# Designing a minibinder for methylated-DNA--protein-cysteine methyltransferase

The target is methylated-DNA--protein-cysteine methyltransferase from Gammaproteobacteria.

Target sequence: MDVIHTRNYPSPLGELLLGDWQGALVLCDWRIASNGYHSDSRVPQLLNATLQEQATPLLAETVAQLNAYFTGHRRDFDLPVRLVGTPFQEQVWQALRAIPCGKTCSYQDIADAIGNPKATRAVAGAISRNPASVIIPCHRVIGKNGGLTGYNGGTDALYIKERLLALEQGMRELAF

Starting binder: DEELRKEAEEIMKKYPDNKIIQFLVEELLHVLDNMDPKDPEYQKKIEMLKKFLRMAIESAESQ

A model of the two together, with the target as the first chain:
Amino acid sequence: MDVIHTRNYPSPLGELLLGDWQGALVLCDWRIASNGYHSDSRVPQLLNATLQEQATPLLAETVAQLNAYFTGHRRDFDLPVRLVGTPFQEQVWQALRAIPCGKTCSYQDIADAIGNPKATRAVAGAISRNPASVIIPCHRVIGKNGGLTGYNGGTDALYIKERLLALEQGMRELAF
Amino acid sequence: DEELRKEAEEIMKKYPDNKIIQFLVEELLHVLDNMDPKDPEYQKKIEMLKKFLRMAIESAESQ
């Protein structure tokens, strides 16, 4: 049975569980009440692995990049990420990576980008199950009317989504 | 803490155009206003926000 090494990261917006599997980041998961989906059980199940708290060089680098992000010194992440899910989920999560910091797109835009324009409900479901929040920018997808809908599988996380977008708007206004 | 709130508000006034410092002060004030001080996570969130705020201020002053 394989091992995912984990570390808790106390961000300005709450605690994140970071997970390193074989030198790739497989988890960055908000420690908030969920609406029934638990990346910290699903990812280990899919990888036939257990979670073990242990420092690794990748987790240290992930923490450093998150510190830089939350202080406005990094817009995007340069980390080896392995997105573990169904083929459809992985396709959706990969498409999210193209959304620039400080920009947003609609659920329809993602459905179009993956070549499945009728699948907006399924796309929204995949986005809410993102195993590497913040790093894979699911928070940058918003409703067609500009409204914030579900983040990390529920309305309890809408505050976090709003604040991530506000932070990224602040970075966009900096001279780079 | 009432002293911490005053300090946060002074920082917001000192850096009125720094959107990152404003963001961090807003989060600190949100915790002070909305979180139960008896919550075991309260002090952890306060110390973490103070850490990020110091980092952001240090960066702004080294510009």

Every structure and binding outcome described here is computed rather than measured.

## The central faces of binder helices 2 and 3

Step 1 changes the starting binder, our parent, from F to N at position 23 and F to L at position 52. The calculation strongly disfavors the pair. Binder F23 in helix 2 lies against target L13, R163 and L167, while binder F52 in helix 3 covers target P12, N67, F70 and T71. The variant has no reliable placement, probably reflecting lost nonpolar surface, though the two effects cannot be separated.

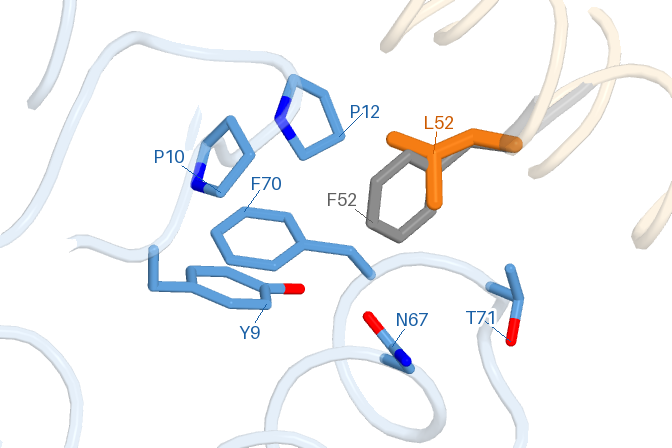
F to L at position 52, overlaid on the parent's pose, with the old side chain gray, the new orange, and target residues including P12 and F70 blue. Here and below, any dashes link polar atoms that lie close in one sampled model; only those that persist from model to model count as bonds in the text.

Step 2, E to D at position 27, is predicted to be very harmful. Binder E27 touches target L13, hydrogen-bonds to Y159 and forms a salt bridge with R163. Aspartate keeps the charge but is one carbon shorter, so its uncertain docking suggests that reach matters.

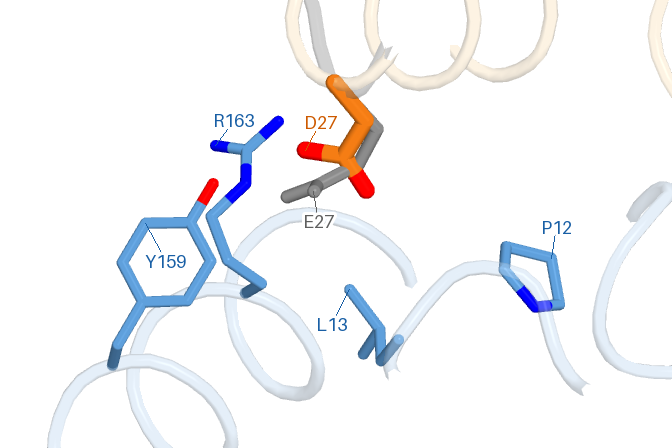
E to D at position 27, overlaid on the parent's pose near target L13, Y159 and R163.

Step 3 combines E to L at position 27 with H to Y at position 30, and is disfavored. Both original residues contact target Y159, and no dependable arrangement emerges without them. Leucine cannot supply glutamate's polar bonds, although the larger tyrosine may also contribute.

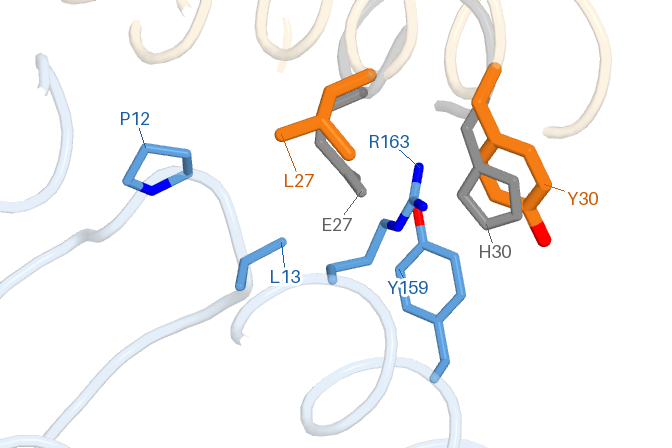
E to L at position 27 and H to Y at position 30, near target Y159 and R163.

Step 4, A to V at position 56, is predicted to be harmful. Binder A56 has no consistent target contact and the variant's placement is uncertain, so contacts leave this result unexplained.

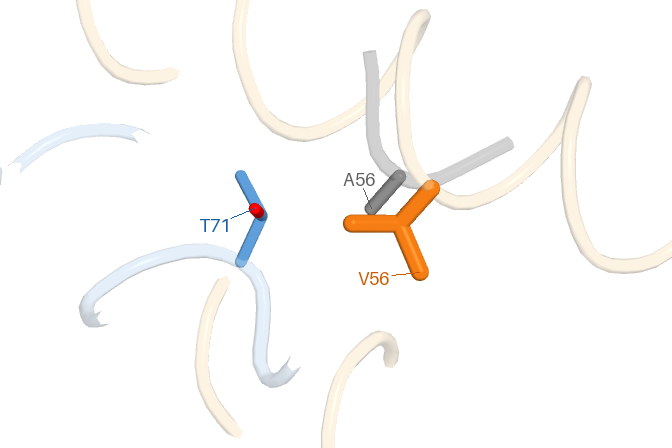
A to V at position 56, beside target T71.

Step 5 makes F to V at position 52, which the calculation disfavors. The binder no longer docks convincingly. Valine is hydrophobic but presumably too small to span target P12, N67, F70 and T71 as the ring does.

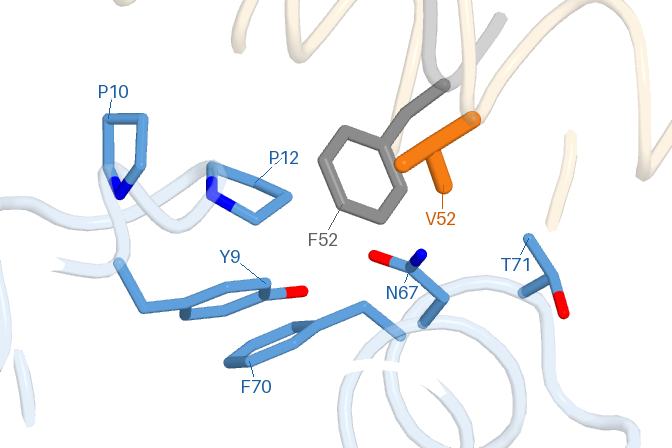
F to V at position 52, near target P12, N67, F70 and T71.

Step 6, F to Q at position 23 with E to M at position 27, is strongly disfavored. Both parent residues meet target L13 and R163, and the variant finds no clear seat. Its side chains are long, but offer neither an aromatic face nor a negative charge, which may explain the loss.

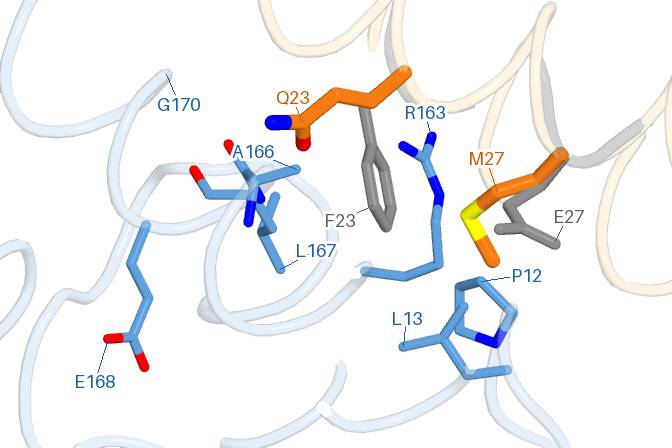
F to Q at position 23 and E to M at position 27, overlaid on the parent's pose near target L13, R163 and L167.

In step 7, E to K at position 26 and E to Q at position 27 are predicted to be very harmful together. Both glutamates form salt bridges with target R163. The new geometry is uncertain, but neutralizing one charge and reversing the other plausibly turns attraction into repulsion.

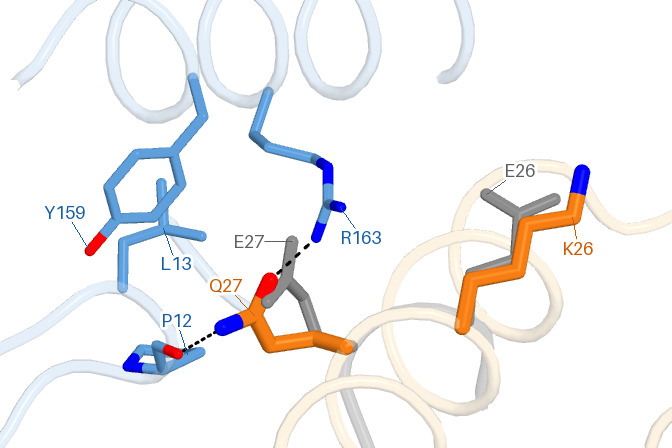
E to K at position 26 and E to Q at position 27, near target Y159 and R163.

## Around target P10, T71 and R163

Step 8, M to R at position 48, is disfavored. Binder M48 rests on target P10, whereas the arginine variant cannot be placed reliably. A charged group probably suits proline's nonpolar ring less well.

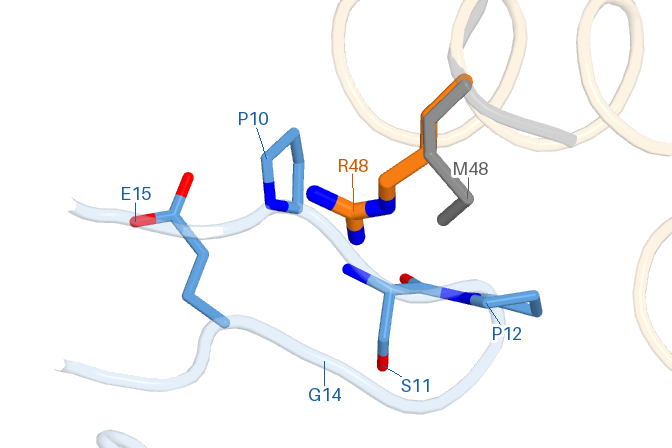
M to R at position 48, near target P10, S11 and P12.

Step 9 pairs D to N at position 17 with R to K at position 54, and is predicted to be harmless. Neither position consistently touches the target, before or after. Binder F52 gains contact with target S11, but with no clear benefit the pair is not kept.

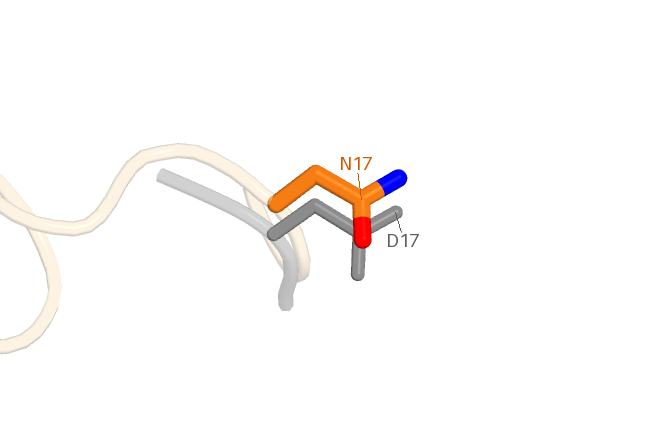
D to N at position 17, with no target residue near enough to draw.

Step 10 brings F to Q at position 23 and E to V at position 27, and the calculation strongly disfavors it. Docking is again unresolved. As in step 6, the likely cost is losing both the ring and the acid beside target R163.

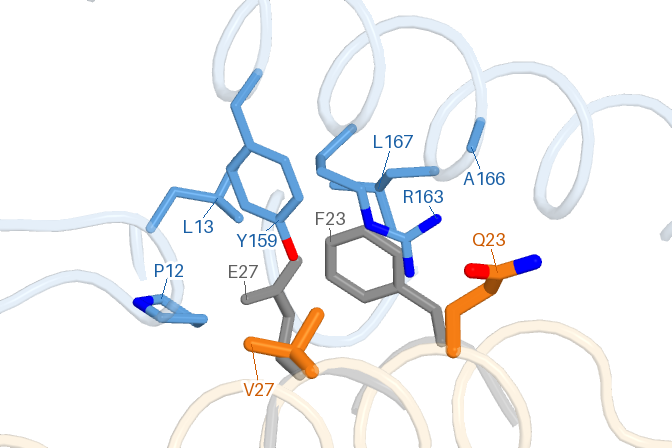
F to Q at position 23 and E to V at position 27, overlaid on the parent's pose near target L13, Y159 and R163.

Step 11, still from the starting binder, combines A to V at position 56 with S to E at position 59. The pair is predicted to be helpful, and this design becomes the parent. Binder V56 now touches target T71 as binder M55 withdraws from it. Binder E59 retains serine's hydrogen bond to target H73 and adds packing there. Since V56 alone is disfavored, E59 appears to make the difference, either itself or by helping valine fit.

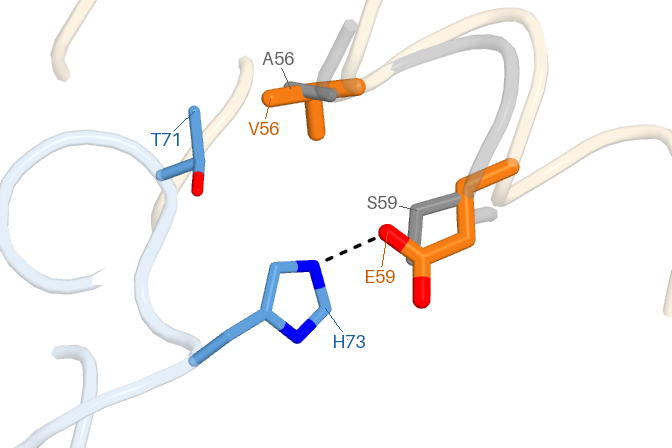
A to V at position 56 and S to E at position 59, beside target T71 and H73.

Step 12, E to L at position 27 with M to T at position 55, is disfavored against this new parent. Binder L27 fits against target P12, L13, Y159 and R163, but the hydrogen bond and salt bridge disappear. Binder F23 also loses its contact with target L13 and its backbone hydrogen bond to target R163. Binder M55 only grazes target T71 and threonine makes no lasting contact, so position 27 is the likelier cause.

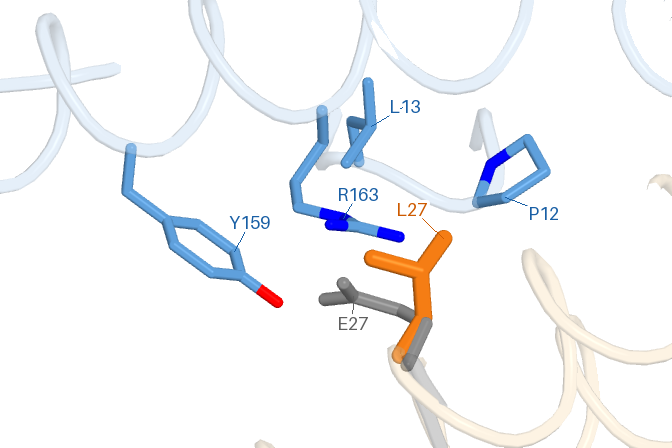
E to L at position 27, among target P12, L13, Y159 and R163.

Step 13, H to W at position 30, is predicted to be very harmful. Either ring lies against target Y159, so the contacts offer no explanation. Tryptophan may simply be too bulky here.

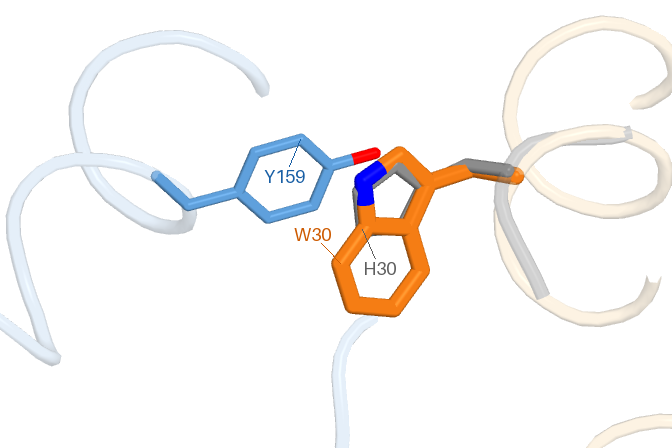
H to W at position 30, beside target Y159.

## Binder helix 3 along target residues 10 to 15

Step 14, K to R at position 45, is favored and enters the parent. Lysine has no stable target contact, whereas arginine hydrogen-bonds to the backbone of target P12 and lies against L13 and G14. Its broad, flat end may suit this loop, outweighing the loss of binder F23's backbone hydrogen bond to target R163.

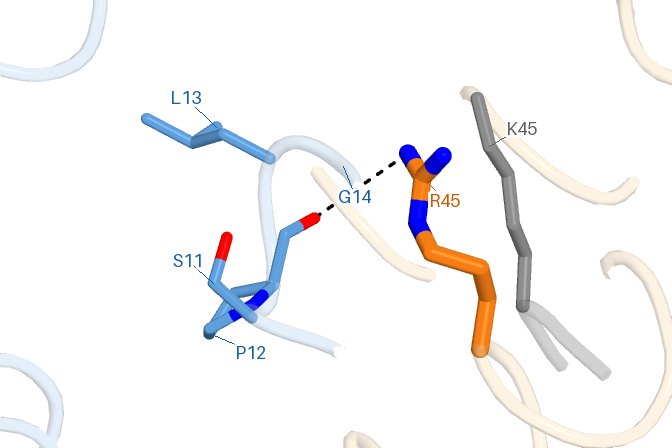
K to R at position 45, near target P12, L13 and G14.

Step 15 makes E to Y at position 41 and K to L at position 44, a pair the calculation strongly disfavors. Binder E41 sits near the like-charged target E15, and binder K44 touches target P10. Despite removing that apparent repulsion, the variant has no convincing placement. The contacts do not reveal why.

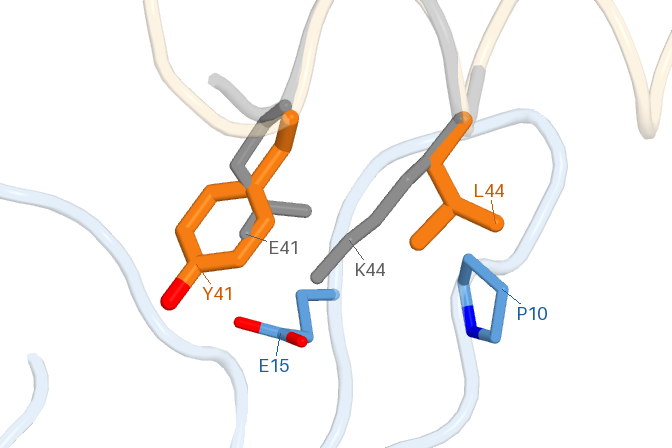
E to Y at position 41 and K to L at position 44, overlaid on the parent's pose near target P10 and E15.

Step 16, L to I at position 49 with K to M at position 50, is predicted to be helpful and is kept. Position 49 still touches target P12, and position 50 still lacks a steady partner. Binder H30 gains a hydrogen bond to target Y159, while binder R45 loses its bond to target P12. The helices may settle differently, but neither replacement can be credited alone.

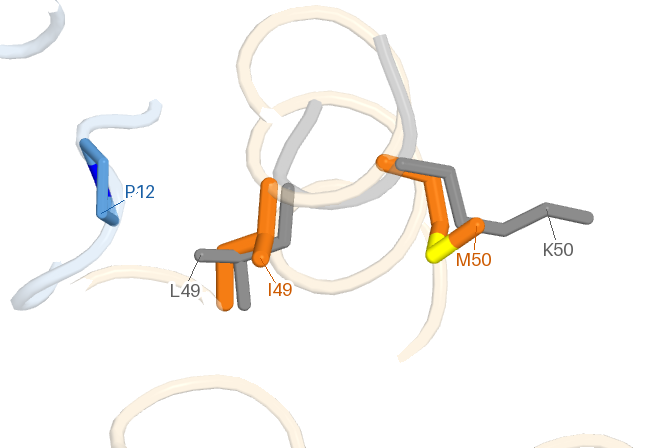
L to I at position 49 and K to M at position 50, with target P12.

## The whole interface

The best design carries R45, I49, M50, V56 and E59. It is strongly favored over the start, with a confidently predicted interface.

Final binder: DEELRKEAEEIMKKYPDNKIIQFLVEELLHVLDNMDPKDPEYQKRIEMIMKFLRMVIEEAESQ

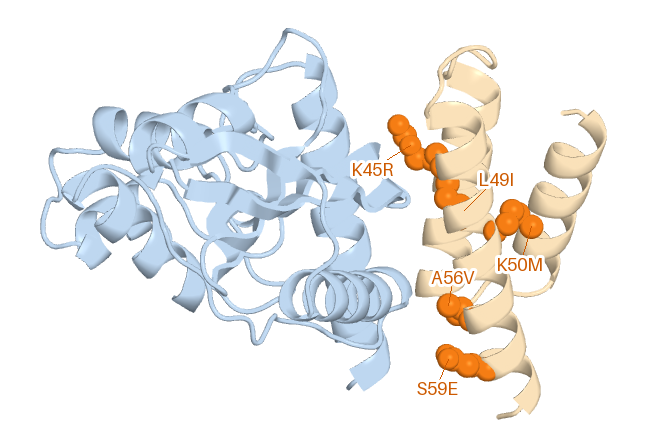
The final complex, with the target pale blue, the binder pale orange and the replaced side chains as orange spheres.

On binder helix 2, the predictions favor an aromatic F23 against target L13, R163 and L167, glutamates at 26 and 27 beside target R163, and histidine at 30 against target Y159. Positions 23 and 26 change only alongside others, so their individual importance is inferred.

On helix 3, they favor a broad ring at 52 across target P12 and F70, nonpolar residues at 48 and 49 over the target's prolines, and arginine at 45 along its loop. Valine at 56, against target T71, is favored when accompanied by glutamate at 59, which reaches target H73.

The predictions argue against shortening or neutralizing binder E27, giving up either interface phenylalanine, placing tryptophan at 30 or arginine at 48, and replacing binder E41 and K44 together with hydrophobic residues.